The starting design is a nanobody (VHH) directed at an HTH hxlR-type domain-containing protein, and it sits with its CDR2 and CDR3 loops against a target helix and the neighbouring strands. All structures and outcomes described here are computed predictions, with no experimental confirmation.

Target: MDEKIEVYSAPFEYTLSIIGGKWKMVIMFWLSKCKIMRYGELKKSVKGITHKMLSSQLKELESDDIIVRKEYHQVPPKVEYFLSEKGLSLMPILEEMCKWGSLNFEDTSCTELKK

Starting design: QWQLVESGGGLVQAGGSLRLSCTASGRTTSDYAMGWYRQTAGNEREWVAYILSEGVLIYADSVKGRFTISRDNAKNTVYLQMNSLKPEDTAVYYCAAGDPDTKSPLLEEGVKSWGQGTPVTVSS

Modelled complex:
């Protein structure tokens, strides 16, 4: 059990284990702007993501308590996704990433969504 | 049981400032996500600003840079400092305490307790 190097970087590595990868932060960004989204809306909004990848990413985000999946017991069933409080606490980090991107990318908008 | 009492609303000219206060009794605000919603006539309440339970501050895009949320633990009071007010900020402002069990204070259903509301009118 020799984890001294990993322990010294553990908080940063923990954060990456929760939100890292190509898709999770993009999903979180859309949820931060739209507040509530259904699966099909996320699939449309996150360009290039496959159904298989979106499904697995949502399951991981839910398992890590970053998003909430709410099922409405009606016919037909409605399922919605939104950020949890833990997920919302990451918004300042996502906003700094978008701010850096806006300064280094010629477009003045962070996404296609306008205020 | 929470009891939330807002104050500080009123009439102000565009470009002016107001500070809203929300004093809580029954529970300590520092243990919960605390924030502000607003509602214009004929519309749903919309969130404005929050202090999350771990102390992170978040703002709606429409108020970012103009509004500042803060907390005074000694007075069990949450403040919303509203600067550079615009006519579009005209609304009834509600203090909100998040429900720790629902995990999302940005949804109305994630709010455990509301204040009675304090009207703010911004004239042009």
């Amino acid at each position: 059990m020799d984890e001294k190097i990993e322990v010294y970087s553990a908080p940063f590595e923990y954060t990456l284990s929760i939100i890292g990868g190509k898709w999770k932060m993009v999903i979180m960004f859309w949820l931060s702007k739209c507040k509530i989204m259904r699966y099909g809306e996320l699939k449309k909004s996150v360009k290039g993501i496959t159904h298989k990848m979106l499904s697995s990413q949502l399951k991981e985000l839910e398992s890590d308590d970053i998003i909430v999946r709410k099922e409405y017991h009606q016919v037909p069933p409605k399922v919605e996704y939104f950020l949890s409080e833990k997920g919302l606490s990451l918004m300042p980090i996502l906003e700094e990433m978008c701010k850096w991107g806006s300064l280094n990318f010629e477009d003045t908008s962070c996404t296609e969504l306008k205020k | 049981q929470w009891q939330l009492v807002e104050s500080g609303g009123g009439l102000v000219q565009a470009g002016g400032s107001l500070r809203l206060s929300c004093t809580a009794s029954g529970r300590t605000t520092s243990d919960y996500a605390m924030g502000w919603y607003r509602q214009t006539a004929g519309n749903e309440r919309e969130w404005v600003a929050y202090i999350l339970s771990e102390g992170v501050l978040i703002y709606a895009d429409s108020v970012k840079g103009r509004f500042t949320i803060s907390r005074d633990n000694a007075k069990n009071t949450v403040y919303l400092q509203m600067n550079s007010l615009k006519p579009e900020d005209t609304a009834v402002y509600y203090c909100a305490a998040g429900d720790p069990d629902t995990k999302s204070p940005l949804l109305e259903e994630g709010v455990k307790s509301w204040g009675q509301g304090t009207p703010v009118t911004v004239s042009s």

Numbering runs sequentially along each chain rather than by an antibody scheme, and residues belong to the binder unless assigned to the target. In CDR2, Leu52, Val56 and Ile58 cover the helix face formed by target Glu85, Leu88, Ser89 and Pro92. CDR3 also rests on target Leu88 and extends to target Ile36 and Phe82. Framework Asp61 and Lys64 form salt bridges with target Lys33 and Glu95, respectively. Each mutant is made from, and compared with, the best design so far, called the parent sequence.

The first mutant combines Glu54→Asn and Leu107→Val. Glu54 grazes target Glu85, while Leu107 lies against target Ile36 and Phe82. Following these changes, the binder is predicted to bind more tightly, and both are carried forward. Val107 keeps the same partners, Asn54 brushes target Glu85 and Ser89, and Ile58 gains target Met91. Removing a negative charge near target Glu85 may help, although neither change is tested alone.

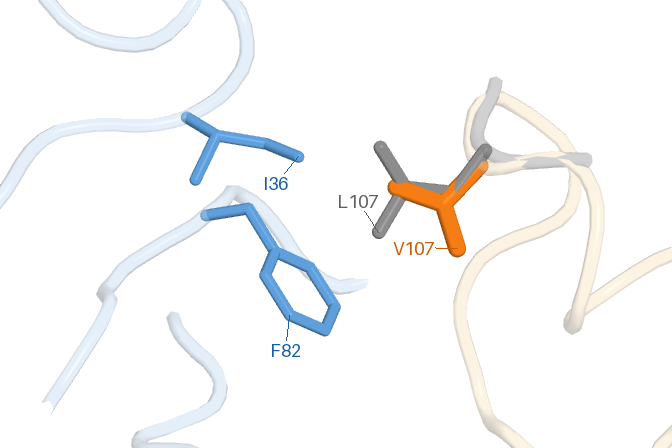
Leu107→Val beside target Ile36 and Phe82, with the old side chain gray, the new one orange and target residues blue. These views use one predicted model apiece and draw its polar contacts as dashes; the discussion ignores those that don't recur across predictions.

Leu52→Gly and Lys103→Met alter both loops. Leu52 rests on target Glu85, Leu88 and Ser89, while Lys103 makes a salt bridge to target Asp65 and a backbone hydrogen bond to target Glu85. Predicted binding after these changes is greatly reduced. No reliable pose emerges, plausibly because glycine removes hydrophobic packing and methionine removes a charge pair.

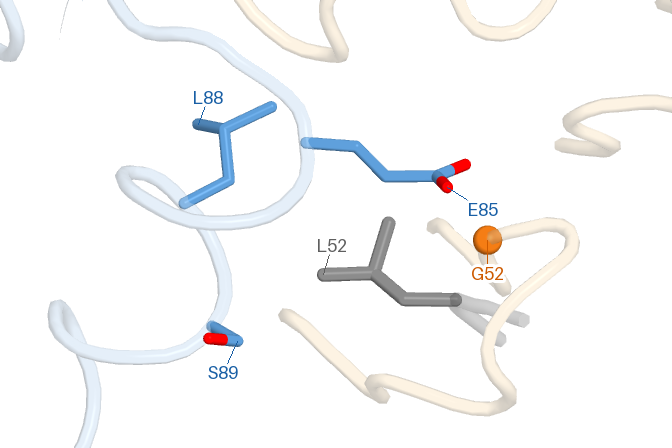
Leu52→Gly beside target Glu85, Leu88 and Ser89.

In Ser53→Tyr, Asn54→Ala and Ser104→Tyr, the outgoing Ser53 hydrogen-bonds to target Glu85, Asn54 is peripheral, and Ser104 meets target Phe82 and the backbone of target Leu83. The mutant is predicted to be strongly affinity-lowering. It cannot be placed with confidence, and the tyrosine rings may be too bulky where the serines fit.

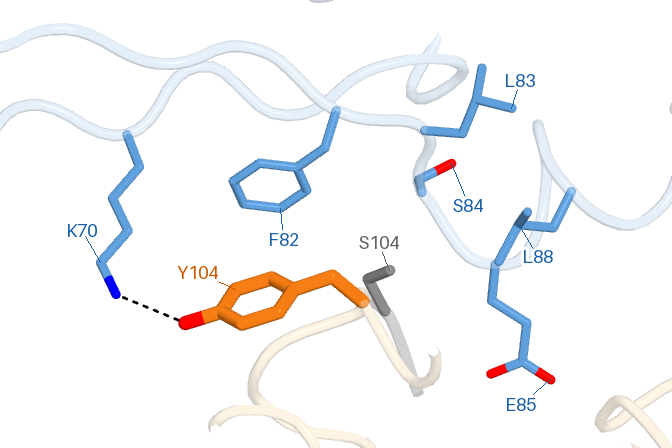
Ser104→Tyr near target Phe82, Leu83 and Glu85.

Leu52→Ile and Ser53→Arg replace neighbours that both contact target Glu85, the leucine also reaching target Leu88 and Ser89. This mutant is expected to bind more strongly than the parent sequence, and it takes that role. The pose shifts, with Arg53 keeping the backbone hydrogen bond to target Glu85 and adding a salt bridge, a likely source of the gain. Ile52 no longer reaches target Ser89, Ile58 gains target Pro92, and CDR3 gives up its hydrogen bonds to the target backbone.

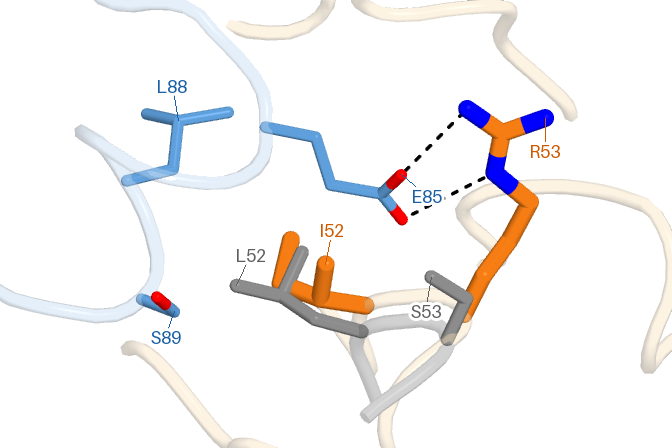
Leu52→Ile and Ser53→Arg beside target Glu85, Leu88 and Ser89.

Met34→Ile, Ile52→Leu and Lys103→Arg come together. Met34 has no stable target contact, Ile52 lies on target Glu85 and Leu88, and Lys103 now touches target Ile36 and hydrogen-bonds to target Tyr72. With these changes the binder is predicted to hold the target more tightly, and all three enter the parent sequence. Leu52 recovers target Ser89. Arg103 retains the lysine's partners and adds a salt bridge to target Glu80, which may outweigh its closeness to the positive target Lys78.

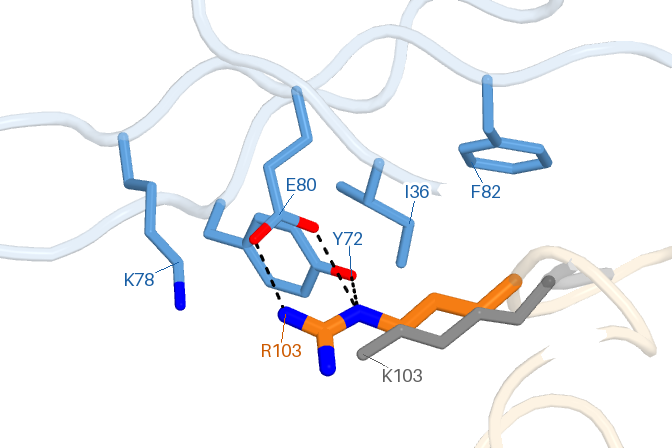
Lys103→Arg among target Ile36, Tyr72, Lys78 and Glu80.

Leu52→Lys, Asp101→Glu and Arg103→Gly affect the leucine on the target helix, an aspartate grazing target Lys70, and the arginine paired with target Glu80. Computed binding falls sharply, and no dependable pose remains. A charge beside hydrophobic target Leu88 and the loss of the arginine side chain are both plausible causes.

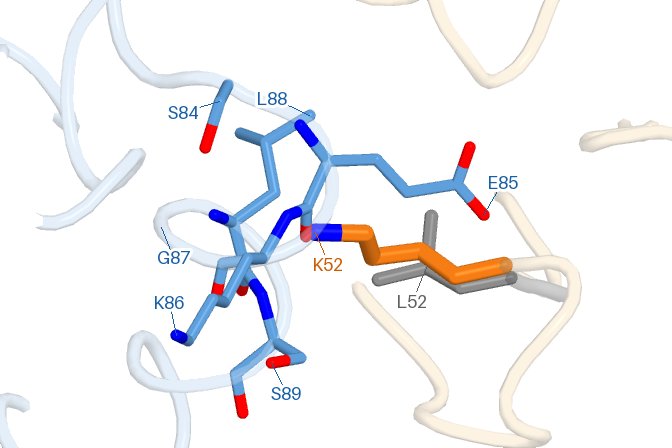
Leu52→Lys laid onto the parent pose, near target Glu85, Leu88 and Ser89.

Ser104→Phe and Leu106→Tyr introduce rings where Ser104 touches target Phe82 and Leu106 touches target Lys35 and Leu88. The prediction classes this mutant as strongly affinity-lowering. Both new residues keep those partners and Phe104 adds target Val68, but Asp61 loses target Thr111 and Val107 loses target Lys35. The rings may fit only at the expense of packing elsewhere.

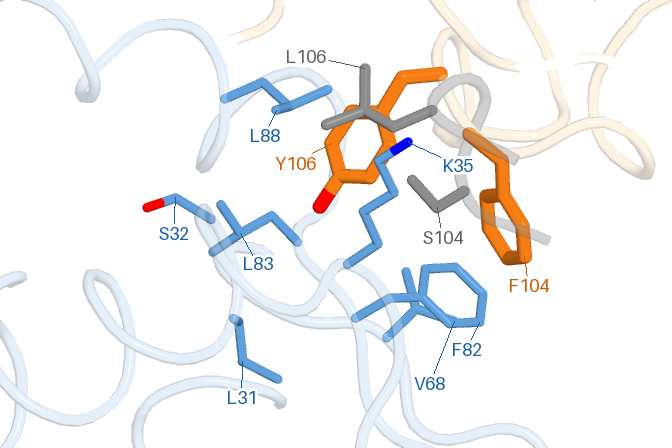
Leu106→Tyr and Ser104→Phe with target Lys35, Val68, Phe82 and Leu88.

Ala33→Val, Asn54→Ser and Asp101→Lys replace residues that only skim target Glu85, Ser89 and Lys70, respectively. As modelled, the mutant binds far less strongly than the parent sequence. Val33 presses on target Glu85, Ser54 stays peripheral and Lys101 finds no lasting partner, while Trp47, Ile58 and Arg103 each lose packing. Crowding by the valine or repulsion from target Lys70 could be responsible.

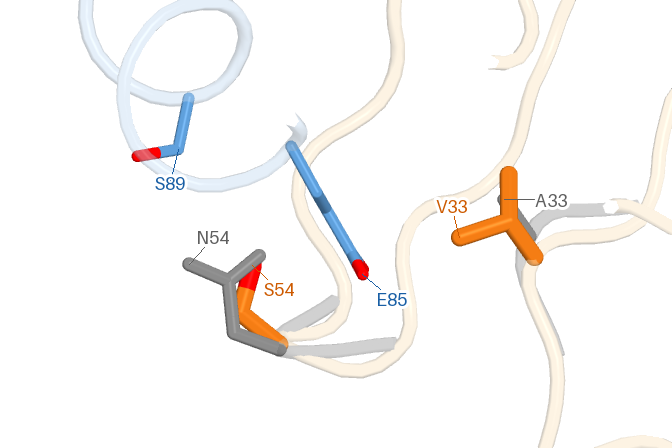
Asn54→Ser and Ala33→Val beside target Glu85 and Ser89.

Arg103→Ile, Pro105→Ala and Leu106→Ile all lie in CDR3, where Arg103 bonds to target Tyr72 and Glu80 and the other two rest on target Leu88. Following these changes, the binder is expected to bind much less tightly. Its placement is uncertain. Isoleucine cannot supply the arginine's polar bonds, and removing proline may loosen the loop.

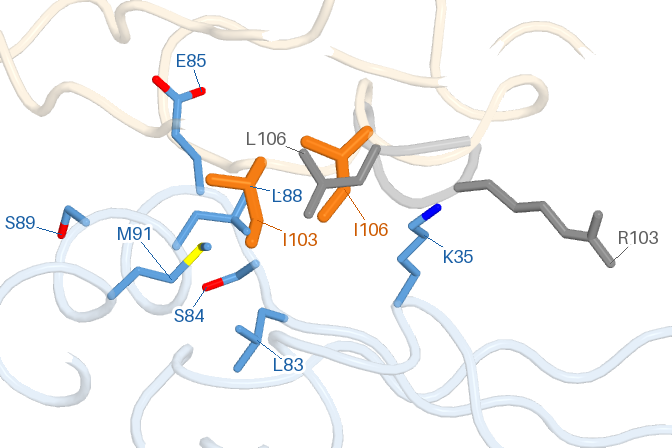
Arg103→Ile and Leu106→Ile laid onto the parent pose, near target Lys35, Glu85 and Leu88.

The next mutant carries Val56→Thr, Thr102→Trp and Leu106→Trp. Val56 covers target Ser89 and Pro92, Thr102 skims target Lys70 and Phe82, and Leu106 meets target Lys35 and Leu88. Predicted binding after these changes is reduced. Thr56 keeps its partners, and Trp102 has no stable one. Trp106 adds target Met91 as Trp47 loses it, and Arg103 leaves target Ile36 and Tyr72 for other contacts, suggesting that the new interactions displace better ones.

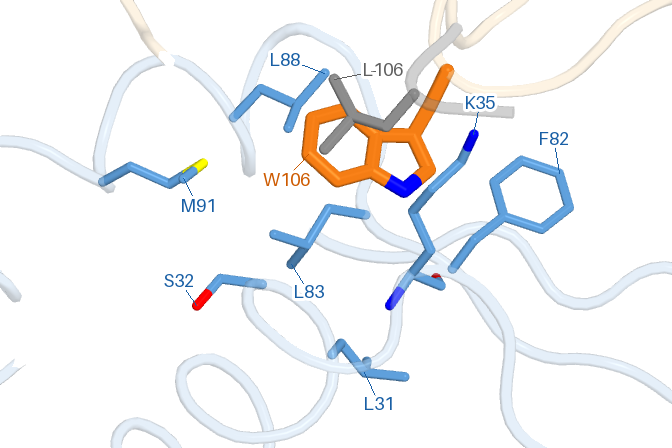
Leu106→Trp beside target Lys35, Leu88 and Met91.

Leu57→Val, Thr102→Glu and Arg103→Glu replace a leucine grazing target Pro92, a threonine near target Lys70, and the partner of target Glu80. This combination is computed to be strongly affinity-lowering and gives no trustworthy pose. Reversing the charge at position 103 probably turns attraction to target Glu80 into repulsion.

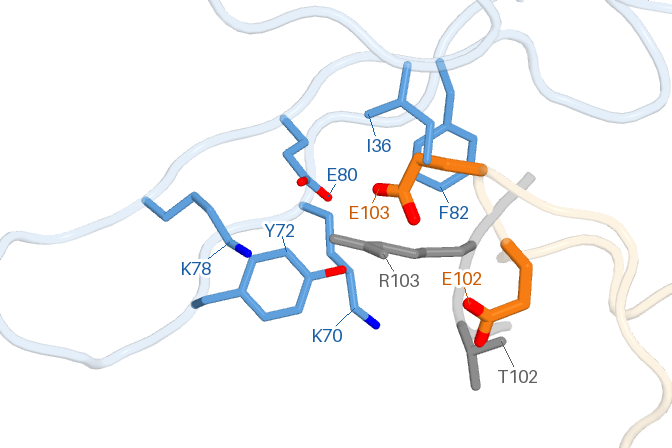
Arg103→Glu and Thr102→Glu laid onto the parent pose, near target Lys70, Tyr72 and Glu80.

Leu52→Gln, Thr102→Glu and Ser104→Phe change the leucine over target Leu88 and two small residues beside target Phe82. The mutant is predicted to bind far more weakly than the parent sequence. Its contacts cannot be assigned, but a polar side chain at 52 and a ring at 104 echo earlier unfavourable mutants.

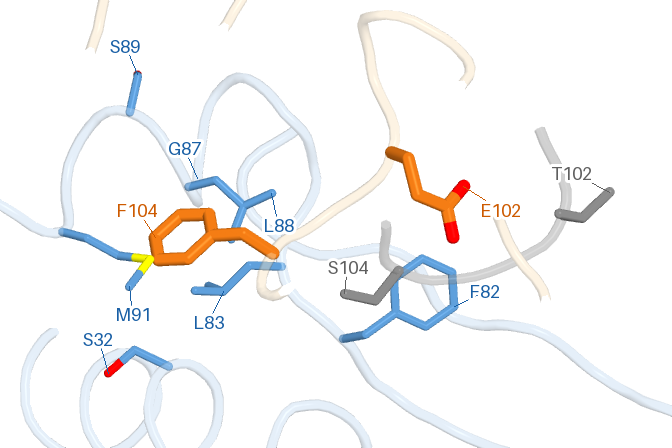
Ser104→Phe and Thr102→Glu laid onto the parent pose, near target Phe82, Leu83 and Leu88.

Val56→Ile and Asp101→Arg enlarge the residue on target Ser89 and Pro92 and reverse the charge beside target Lys70. With these changes the binder is predicted to bind much less tightly. Ile56 keeps the valine's partners and Arg101 makes no persistent contact, so the contacts do little to explain the drop. The short, acidic Asp101 may matter electrostatically or for loop shape.

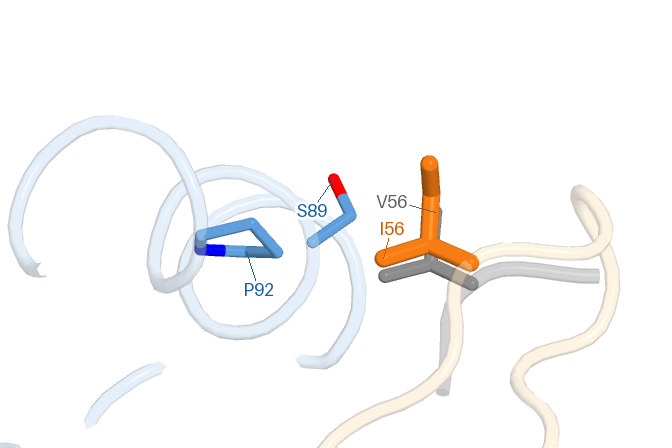
Val56→Ile beside target Ser89 and Pro92.

Thr102→Leu and Val107→Ile add hydrophobic bulk where Thr102 brushes target Lys70 and Phe82 and Val107 sits on target Lys35 and Ile36. Modelled binding is greatly reduced. Leu102 has no settled partner, Ile107 trades target Lys35 for target Phe82, and Arg103 exchanges target Ile36 and Tyr72 for target Asp65 and the backbone of target Glu85. The larger side chains may push CDR3 into a poorer arrangement.

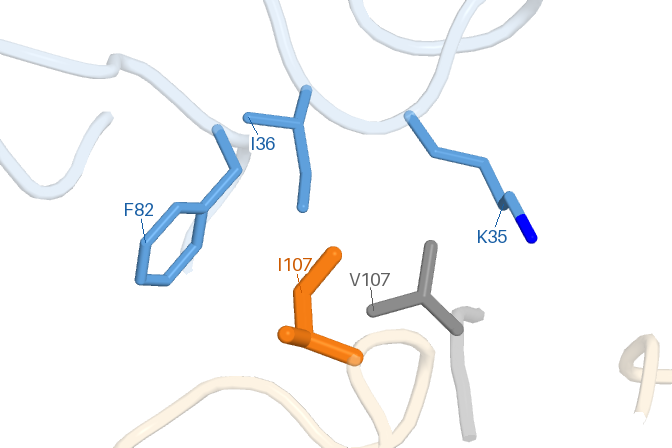
Val107→Ile beside target Lys35, Ile36 and Phe82.

Thr102→Gln, Arg103→Leu and Val107→Gln replace the lightly engaged threonine and the residues flanking target Ile36. The mutant is classed as strongly affinity-lowering in the prediction. In a shifted pose, Gln102 lacks a stable contact, Leu103 touches only target Val68, and Gln107 keeps only target Ile36. Losing the arginine's bonds to target Tyr72 and Glu80 probably contributes.

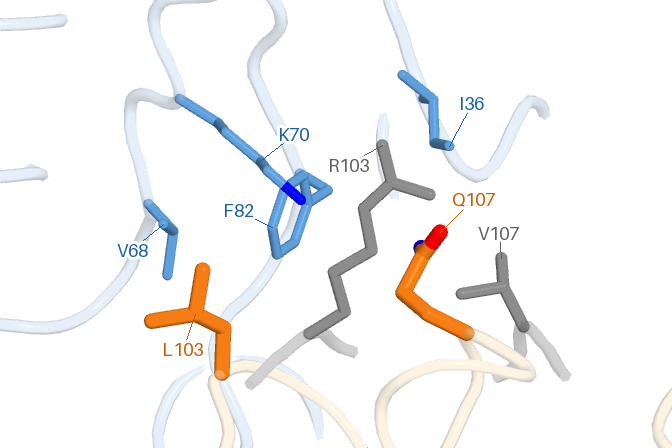
Arg103→Leu and Val107→Gln near target Ile36, Val68 and Phe82, with the parent binder laid onto the mutant's pose.

In Thr29→Ile, Asp101→Arg and Leu106→Pro, the outgoing Thr29 has no regular target partner, Asp101 grazes target Lys70, and Leu106 lies on target Lys35 and Leu88. The mutant is expected to bind far less strongly than the parent sequence, and its pose is unresolved. Proline may distort CDR3, adding to any cost of replacing Asp101.

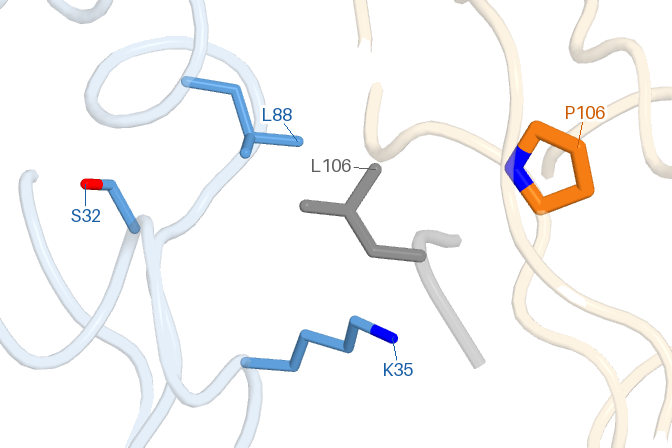
Leu106→Pro laid onto the parent pose, near target Ser32, Lys35 and Leu88.

Arg53→Asn and Leu57→Val shorten the residue salt-bridged to target Glu85 and one that skims target Pro92. Following these changes, the binder is predicted to bind much less tightly. The pose moves, Asn53 only brushes target Glu85, and Val57 has no lasting contact. Loss of the salt bridge and backbone hydrogen bond at 53 is the likelier cause.

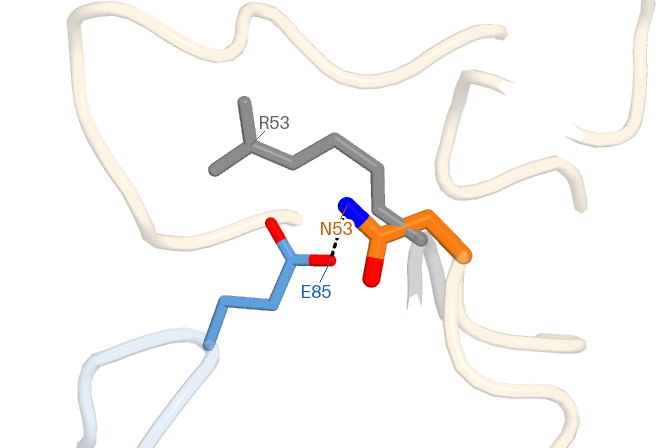
Arg53→Asn beside target Glu85.

Leu52→Tyr and Val56→Gln replace aliphatic residues that together cover target Glu85, Leu88, Ser89 and Pro92. Computed binding is sharply reduced, with no credible pose. This helix face may accommodate neither a large ring at 52 nor a long polar side chain at 56.

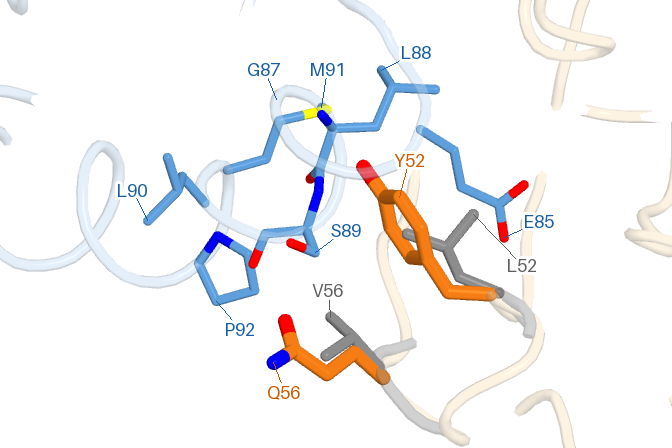
Leu52→Tyr and Val56→Gln laid onto the parent pose, near target Glu85, Leu88, Ser89 and Pro92.

The best design overall is the fifth mutant, which differs from the start by Met34→Ile, Ser53→Arg, Glu54→Asn, Lys103→Arg and Leu107→Val. It is predicted to bind far better than the starting design, with moderate confidence in the modelled interface.

Final design: QWQLVESGGGLVQAGGSLRLSCTASGRTTSDYAIGWYRQTAGNEREWVAYILRNGVLIYADSVKGRFTISRDNAKNTVYLQMNSLKPEDTAVYYCAAGDPDTRSPLVEEGVKSWGQGTPVTVSS

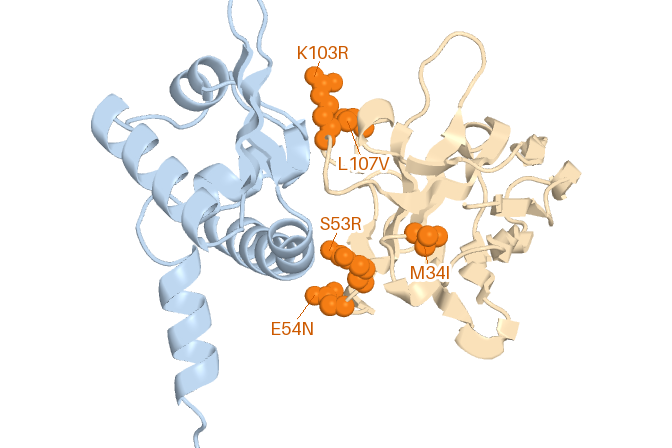
The final complex, with the target pale blue, the binder pale orange and side chains that differ from the start as orange spheres.

Against this target, the predictions favour an aliphatic centre flanked by charge pairs. Leucine or isoleucine at 52, together with Val56 and Ile58, covers the helix around target Leu88 and Pro92, and Trp47 meets target Lys35 and Met91. Arg53 pairs with target Glu85 and Arg103 with target Glu80 and Tyr72, while Asp61 and Lys64 keep their framework salt bridges. In CDR3, a small Ser104 and modestly sized Pro105, Leu106 and Val107 suit the surface formed by target Lys35, Ile36, Phe82 and Leu88.

The predictions disfavour glycine, polar or aromatic residues at 52, loss of the positive charge at 53 or 103, rings at 104 or 106, and replacement of Asp101 or Thr102, despite their faint contacts. Because every mutant combines changes, these preferences are inferences from recurring patterns rather than isolated effects.